Target, an antibiotic biosynthesis monooxygenase from Bacillota: MIKVIAKSIIKDGELEKVIDLYDELVQKTRQEDGCISYDLFQDINNENILTIVEQWESEEHLETHKKTVHFTRIVPQISDKRLNSEINILTKLK

Starting binder, an antibody Fv with heavy and light variable domains: VH: EVQLQQSGPELVKPGASVKISCKTSGYTYTNGYMYWVKQSLGKSLEWIGGNFPGNGITTYKQFFKGKATLTVDKSSSTAYMELRSLTSEDSAVYYCARPIYTAETEEVFWGQGTSVTVSS VL: DIVMTQSQKFMSTSVGDRVSVTCKSSQNVGYFVAWYQQKPGQSPKALIYSASYRASGVPDHFTGSGSGTDFTLTISNVQSADLAEYFCQQDYGNVFTFGGGTKLEIK

Backbone model:
């Protein structure tokens, strides 16, 4: 079981476009084999900070996810609108 | 090649229940989203509901709540739909369908359909 | 629930013609529309996903377009094998819905 925390700081003026792009990405990702959860969060203190919290059955499922058409089409468009990002890929200890 | 294989035709009496199976083959992981569709003779397609096996969430169209129960056996890669308290209104062809996402396409695969006939 | 409306239930055309099948949603669904072909006696088959992308093996004379509330499936240079019923479907919400279908007849 793999947990992913993917934080993005979005460029001023791009937030609405990024949220729209996430509509498709979130919905289709939730339908993938091995996706346990895939949820978009907004920081309560800074609306331009968006975080995806993901849970996958295995690292293999996560690697397959990165190759899907919705990922390869949408994620670059979101990346073009980021100032900064951080991704942590985690296993559960406790 | 991905195939969704459904159980055979059912002829049942009013008031009975029926349980239709849908097994996915030709795909390594079969714990992804699957949904069910009703098609009465000469009519449109009606979405019934779908399963997210990863978290156990099932969503139903309001009309089918209480009529249909969707379950999944992950160990056999088989989804099930149980229809209860059958009436003549439930006579239809029932399909399972599964969106599959690859590096090349997003595609929905359909089972061959299961005919359910409710007669006295 | 999101209602998908296909205003024309029947269309008649000839081989070589261009046909447009329309679909309107009751609310904004972005690009979350698929098109299916159902030939007589068969299961539905995917044609278009995400409003405009062809599914695997679908001939290029099928073209999907639109976003928001108005969607179109265009069949250019209609073939006799295109005799079928065509359904739009939204997958925006947690409850999917289909259009009423459009039967294409070839004369």
């Amino acid at each position: 079981m793999i947990k992913v925390i993917a934080k993005s700081i979005i460029k001023d003026g791009e937030l609405e476009k990024v949220i729209d792009l996430y509509d498709e990405l979130v919905q289709k990702t939730r339908q993938e084999d091995g996706c346990i959860s895939y949820d978009l969060f907004q920081d309560i203190n800074n609306e331009n900070i968006l975080t995806i919290v993901e849970q996958w059955e295995s690292e293999e499922h996560l690697e397959t996810h990165k190759k899907t058409v919705h990922f390869t089409r949408i994620v670059p468009q979101i990346s073009d609108k980021r100032l900064n990002s951080e991704i942590n890929i985690l296993t559960k200890l406790k | 090649e991905v195939q969704l294989q459904q159980s055979g035709p059912e002829l049942v009496k009013p008031g009975a229940s029926v349980k239709i199976s849908c097994k996915t083959s030709g795909y390594t992981y079969t714990n992804g989203y699957m949904y069910w569709v009703k098609q009465s003779l000469g009519k449109s397609l009606e979405w019934i509901g779908g399963n997210f096996p990863g978290n156990g969430i099932t969503t139903y169209k309001q009309f089918f709540k209480g009529k249909a129960t969707l379950t999944v056996d992950k160990s056999s890669s088989t989804a099930y739909m149980e229809l209860r308290s059958l009436t003549s209104e439930d006579s239809a062809v029932y399909y399972c369908a599964r969106p599959i996402y690859t590096a090349e396409t997003e595609e929905v695969f359909w089972g061959q359909g299961t005919s359910v006939t409710v007669s006295s | 629930d999101i209602v998908m409306t296909q205003s024309q239930k029947f269309m008649s055309t000839s081989v070589g013609d261009r046909v447009s099948v329309t679909c309107k949603s009751s609310q904004n669904v972005g690009y979350f529309v698929a098109w299916y072909q159902q030939k007589p006696g068969q299961s539905p088959k995917a044609l278009i996903y995400s409003a405009s992308y062809r599914a695997s093996g679908v001939p290029d004379h099928f073209t999907g377009s639109g976003s928001g509330t108005d969607f179109t499936l265009t069949i250019s240079n209609v073939q006799s094998a295109d005799l079928a019923e065509y359904f739009c479907q939204q997958d925006y919400g947690n409850v999917f819905t289909f259009g009423g279908g459009t039967k294409l007849e070839i004369k």

The site was largely helical. The heavy chain covered target Arg30, Gln31, the loop around Asp33 and the region from Glu60 to His70. The light chain faced target Asp23, Glu24, Gln27, Lys28 and Arg73.

Residues are numbered sequentially along each chain, and the parent means the best design so far. All structures and binding effects were computed, not measured.

## Design 1

Our model estimated that mutating heavy tyrosine 27 to glutamate, tyrosine 33 to serine and phenylalanine 52 to methionine diminished binding, so the parent stayed. Ser33 kept the backbone hydrogen bond and packing with target Gln31, but Met52 lost the ring's contact with target Arg30, and Glu27 made no lasting contact. Heavy Gly54 gained backbone bonds to target Arg30 and Tyr38, apparently too little compensation, while heavy Asn55 let go of target Ile36.

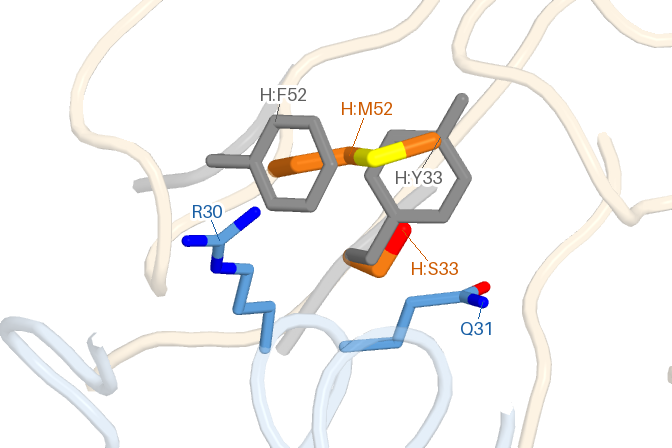
Heavy Phe52 to methionine and Tyr33 to serine beside target Arg30 and Gln31, with old side chains gray, new ones orange and the target blue. In every panel, a dashed line is a polar contact in that particular model; the text goes by what most predictions agree on, which may be fewer bonds.

## Design 2

The variant with heavy tyrosine 29 to lysine and light tyrosine 31 to asparagine was predicted to bind better and became the parent. Lys29 replaced a hydrogen bond to target Glu60 with a salt bridge, stayed against Asp33 and traded His61 for Thr64. A positive charge plausibly suited this acidic patch, though light Asn31, newly grazing target Glu24, may have contributed.

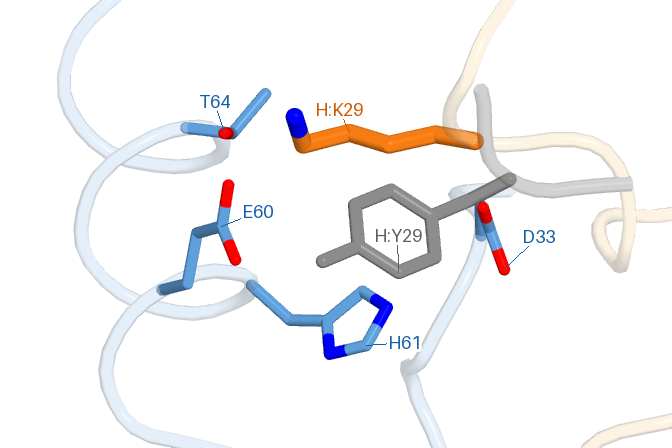
Heavy Tyr29 to lysine with target Asp33, Glu60, His61 and Thr64.

## Design 3

Heavy lysine 29 to serine with tyrosine 33 to asparagine was modelled as strongly affinity-reducing and was discarded. No reliable complex emerged, so only the parent's contacts offered clues. Serine lacked the reach and charge for the bridge to target Glu60, and asparagine offered less surface to target Gln31.

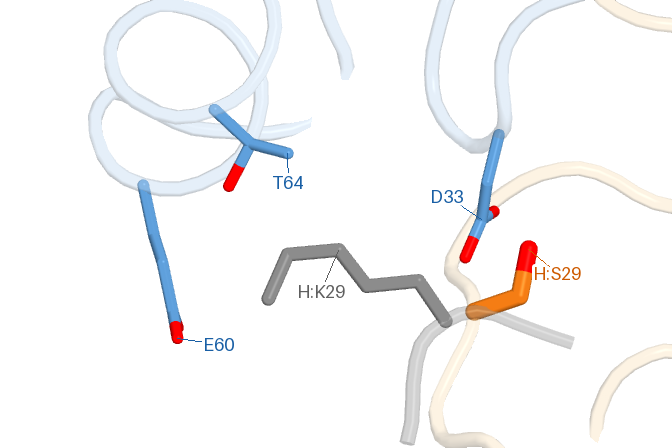
Heavy Lys29 to serine, overlaid on the parent's pose, with target Asp33, Glu60 and Thr64.

## Design 4

Once heavy glycine 54 to isoleucine, light phenylalanine 32 to tyrosine and light aspartate 91 to asparagine were made, the predicted interaction was badly undermined. The parent stayed, and the variant's placement was uncertain. Branched isoleucine may have crowded target Cys35 and Ile36, or the added hydroxyl may have disturbed light Phe32's fit against target Glu24 and Gln27.

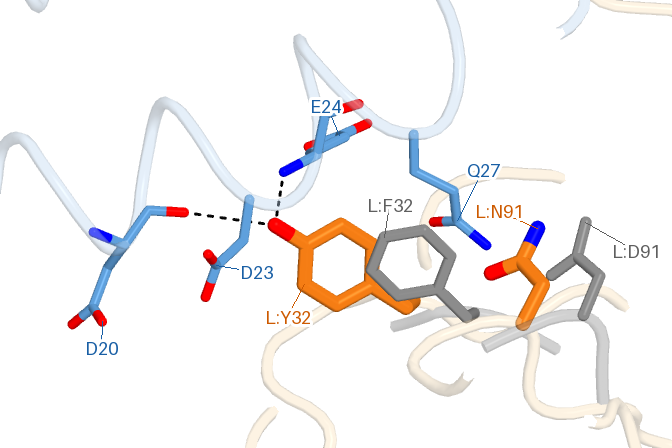
Light Phe32 to tyrosine and Asp91 to asparagine near target Asp20, Asp23, Glu24 and Gln27.

## Design 5

The variant with heavy asparagine 55 to aspartate and tyrosine 101 to threonine was expected to lose much of its affinity and was dropped. It could not be placed dependably. Threonine was probably too small to span target Lys28, Gln31 and His70 as the ring had. Aspartate also lacked the amide donor that Asn55 may have offered the backbone of target Ile36.

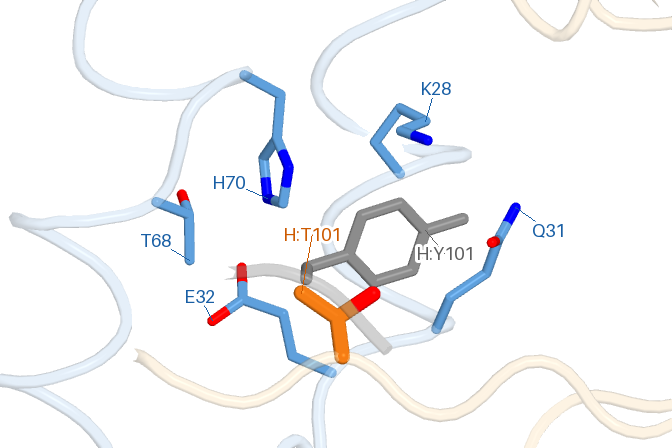
Heavy Tyr101 to threonine among target Lys28, Gln31, Glu32, Thr68 and His70.

## Design 6

Heavy threonine 30 to arginine with light aspartate 91 to isoleucine likely left complex formation unaffected, and neither was kept. Arg30 still bonded to target Asp33, and Ile91 to target Gln27. Both hydrogen bonds used the binder's backbone, which may explain why such different side chains were tolerated.

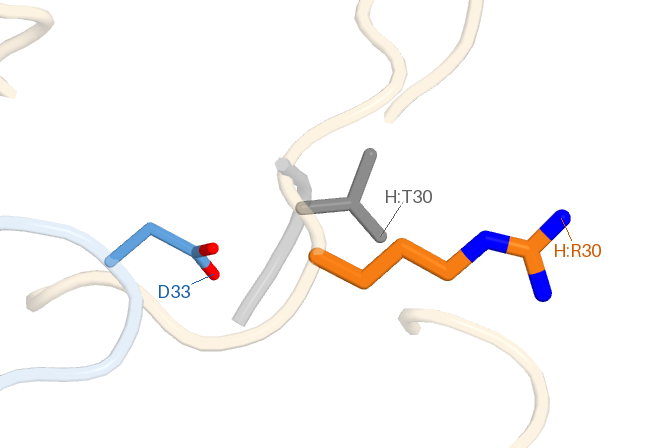
Heavy Thr30 to arginine beside target Asp33.

## Design 7

Our model estimated that heavy glycine 54 to tryptophan, tyrosine 101 to aspartate and glutamate 104 to tryptophan sharply diminished binding, and the parent stood. With no trustworthy complex, the cause remained open. Asp101 replaced a well-packed ring with a small charge, while the tryptophans added bulk where the parent had only brushed target Cys35, Ile36, Glu57 and Val69.

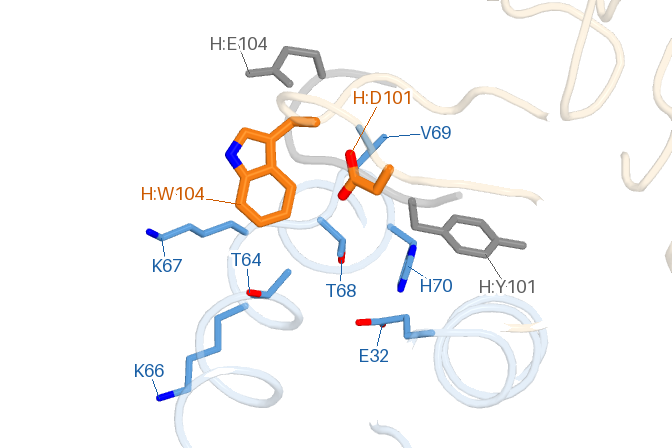
Heavy Tyr101 to aspartate and Glu104 to tryptophan, overlaid on the parent's pose, near target Glu32, Lys67, Val69 and His70.

## Design 8

The variant with heavy threonine 28 to valine, heavy tyrosine 33 to glutamine and light tyrosine 53 to tryptophan was predicted to bind far worse and was set aside. Its orientation was unresolved. Heavy Thr28 and light Tyr53 had been peripheral, so suspicion fell on the ring lost beside target Gln31, although serine there had preserved the contacts in design 1.

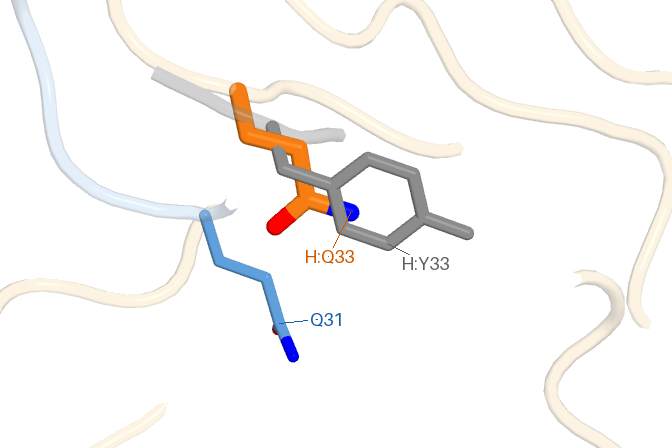
Heavy Tyr33 to glutamine beside target Gln31.

## Design 9

Heavy phenylalanine 52 to asparagine, proline 99 to leucine and tyrosine 101 to threonine together caused a large drop in computed affinity and were rejected. No credible binding mode remained. Rings flanking target Gln31 had been removed, along with a proline that may have shaped heavy CDR3.

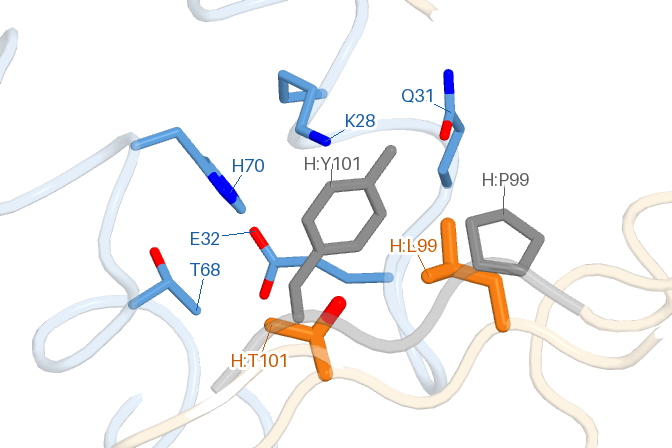
Heavy Tyr101 to threonine and Pro99 to leucine near target Lys28, Gln31 and His70.

## Design 10

Once heavy lysine 29 to isoleucine, heavy proline 99 to valine and light serine 50 to isoleucine were made, the modelled interaction was severely weakened, leaving the parent in place. The geometry was unclear, but the isoleucines could supply neither the salt bridge to target Glu60 nor the serine's hydrogen bond to target Lys28.

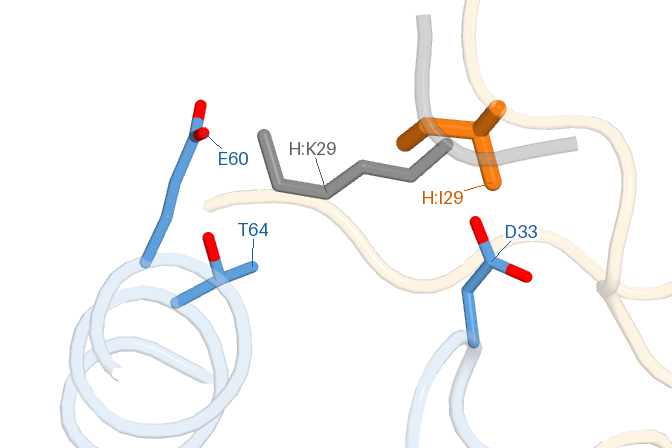
Heavy Lys29 to isoleucine with target Asp33, Glu60 and Thr64.

## Design 11

The variant with heavy glycine 54 to asparagine and alanine 103 to proline was expected to lose affinity and was not adopted. Asn54 settled against target Gly34, Cys35 and Ile36, and Pro103 still lay against target Lys67. These contacts did not explain the loss; proline may have strained its loop.

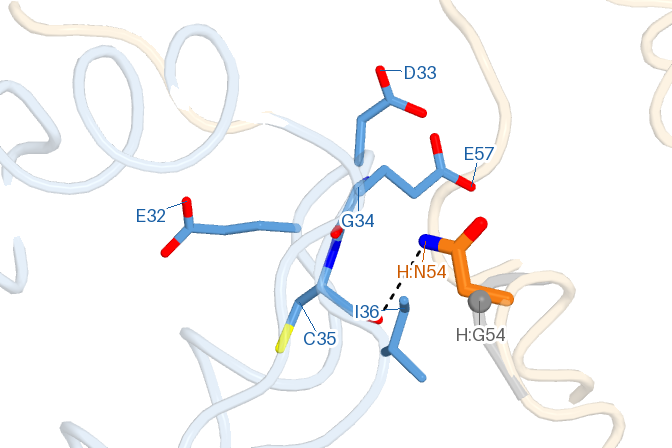
Heavy Gly54 to asparagine near target Gly34, Cys35, Ile36 and Glu57.

## Design 12

Heavy isoleucine 57 to lysine, light glycine 30 to lysine and light phenylalanine 96 to tyrosine likely favored complex formation, and all passed into the new parent. Light Lys30 formed salt bridges with target Asp20 and Asp23, which the glycine had not engaged, and Tyr96 hydrogen-bonded to target Gln31. Heavy Lys57 stayed clear of the target. The new polar pairs seemed to outweigh a lost bridge between heavy Lys74 and target Glu57.

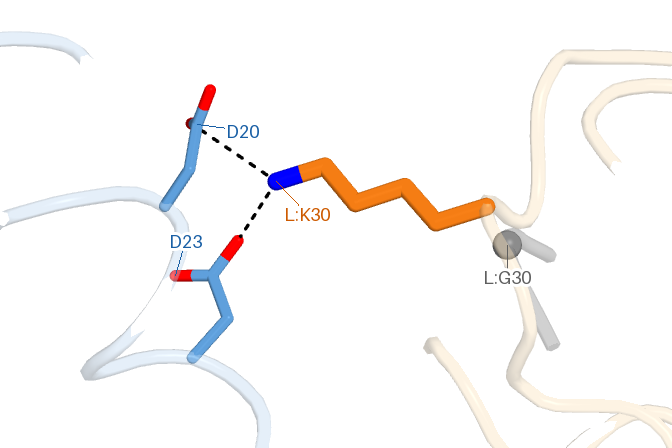
Light Gly30 to lysine with target Asp20 and Asp23.

## Design 13

Our model estimated that heavy asparagine 31 to aspartate, heavy glycine 54 to proline and light tyrosine 53 to valine greatly diminished binding, so none was retained. The chains found no convincing arrangement. Asp31 may have been repelled by target Glu57, previously its hydrogen-bond partner. Proline could have distorted heavy CDR2, and valine removed the ring lying against target Arg73.

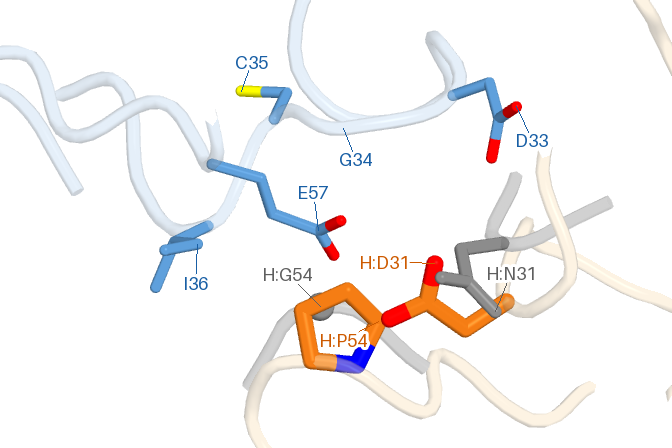
Heavy Asn31 to aspartate and Gly54 to proline near target Asp33, Cys35, Ile36 and Glu57.

## Design 14

The variant with light serine 50 to arginine, aspartate 91 to glycine and tyrosine 96 to leucine was predicted to bind much worse and was dropped. Ser50 had hydrogen-bonded to both target Glu24 and Lys28. Arginine bridged to Glu24 but brought its charge near Lys28 and Arg73, probably a poor trade. Leu96 lost the bond to target Gln31, while Gly91 kept its backbone bond to Gln27.

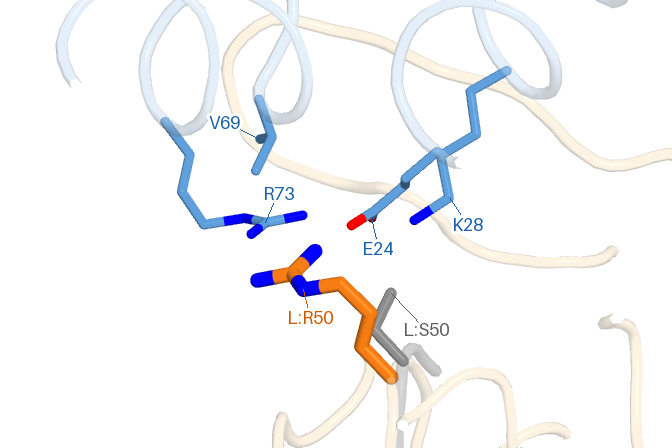
Light Ser50 to arginine among target Glu24, Lys28, Val69 and Arg73.

## Design 15

Heavy glycine 54 to asparagine, tyrosine 101 to phenylalanine and threonine 105 to serine were modelled as jointly affinity-enhancing and were kept. Asn54 packed as in design 11, but now also hydrogen-bonded to target Glu57 and the Gly34 backbone, while heavy Asn31 released Glu57. Phe101 gave up the hydrogen bond to target Gln31 yet extended its packing to Glu32, suggesting that the ring mattered more than the hydroxyl. Ser105, like threonine, only skimmed target Val69.

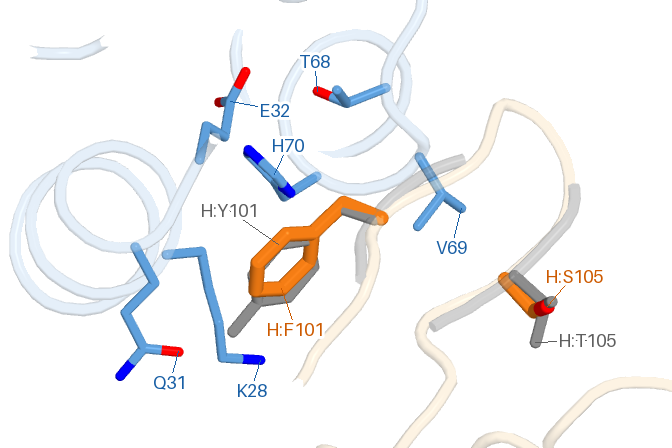
Heavy Tyr101 to phenylalanine and Thr105 to serine near target Lys28, Gln31, Glu32, Val69 and His70.

## What the target wants

The best design combined the mutations of designs 2, 12 and 15, with a confidently modelled interface and far better predicted binding than the start.

Final sequence: VH: EVQLQQSGPELVKPGASVKISCKTSGYTKTNGYMYWVKQSLGKSLEWIGGNFPNNGKTTYKQFFKGKATLTVDKSSSTAYMELRSLTSEDSAVYYCARPIFTAESEEVFWGQGTSVTVSS VL: DIVMTQSQKFMSTSVGDRVSVTCKSSQNVKNFVAWYQQKPGQSPKALIYSASYRASGVPDHFTGSGSGTDFTLTISNVQSADLAEYFCQQDYGNVYTFGGGTKLEIK

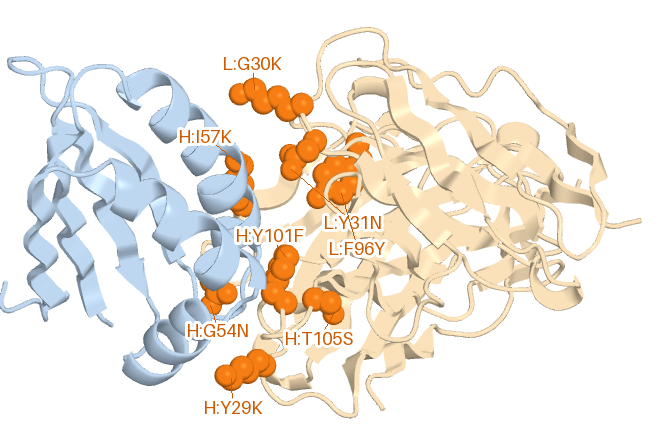
The final complex, with the target pale blue, the binder pale orange and side chains differing from the start as orange spheres.

Mutations always came in groups, so preferences at single positions remained inferences. The predictions favored aromatic rings around target Gln31: heavy Tyr33, Phe52 and Phe101, with light Tyr96 supplying a hydrogen bond. Light Phe32 and Tyr53 extended the packing to target Gln27 and Arg73.

Around this core, they favored lysines facing acidic patches: light Lys30 by target Asp20 and Asp23, and heavy Lys29 by Asp33, although its Glu60 bridge was absent from the final model. Heavy Glu106 paired with target Lys28, and heavy Lys74 again with Glu57. Small, neutral polar side chains suited light 31 and 50 near target Glu24, and heavy 55 against the target's backbone, as did asparagine at heavy 54 in one of its two settings. Backbone-bonded heavy 30 and light 91 appeared permissive.

The predictions argued against shrinking the central rings, putting bulky hydrophobic residues or proline at heavy 54, and introducing a charge beside like charges on the target, even when it gained a salt bridge.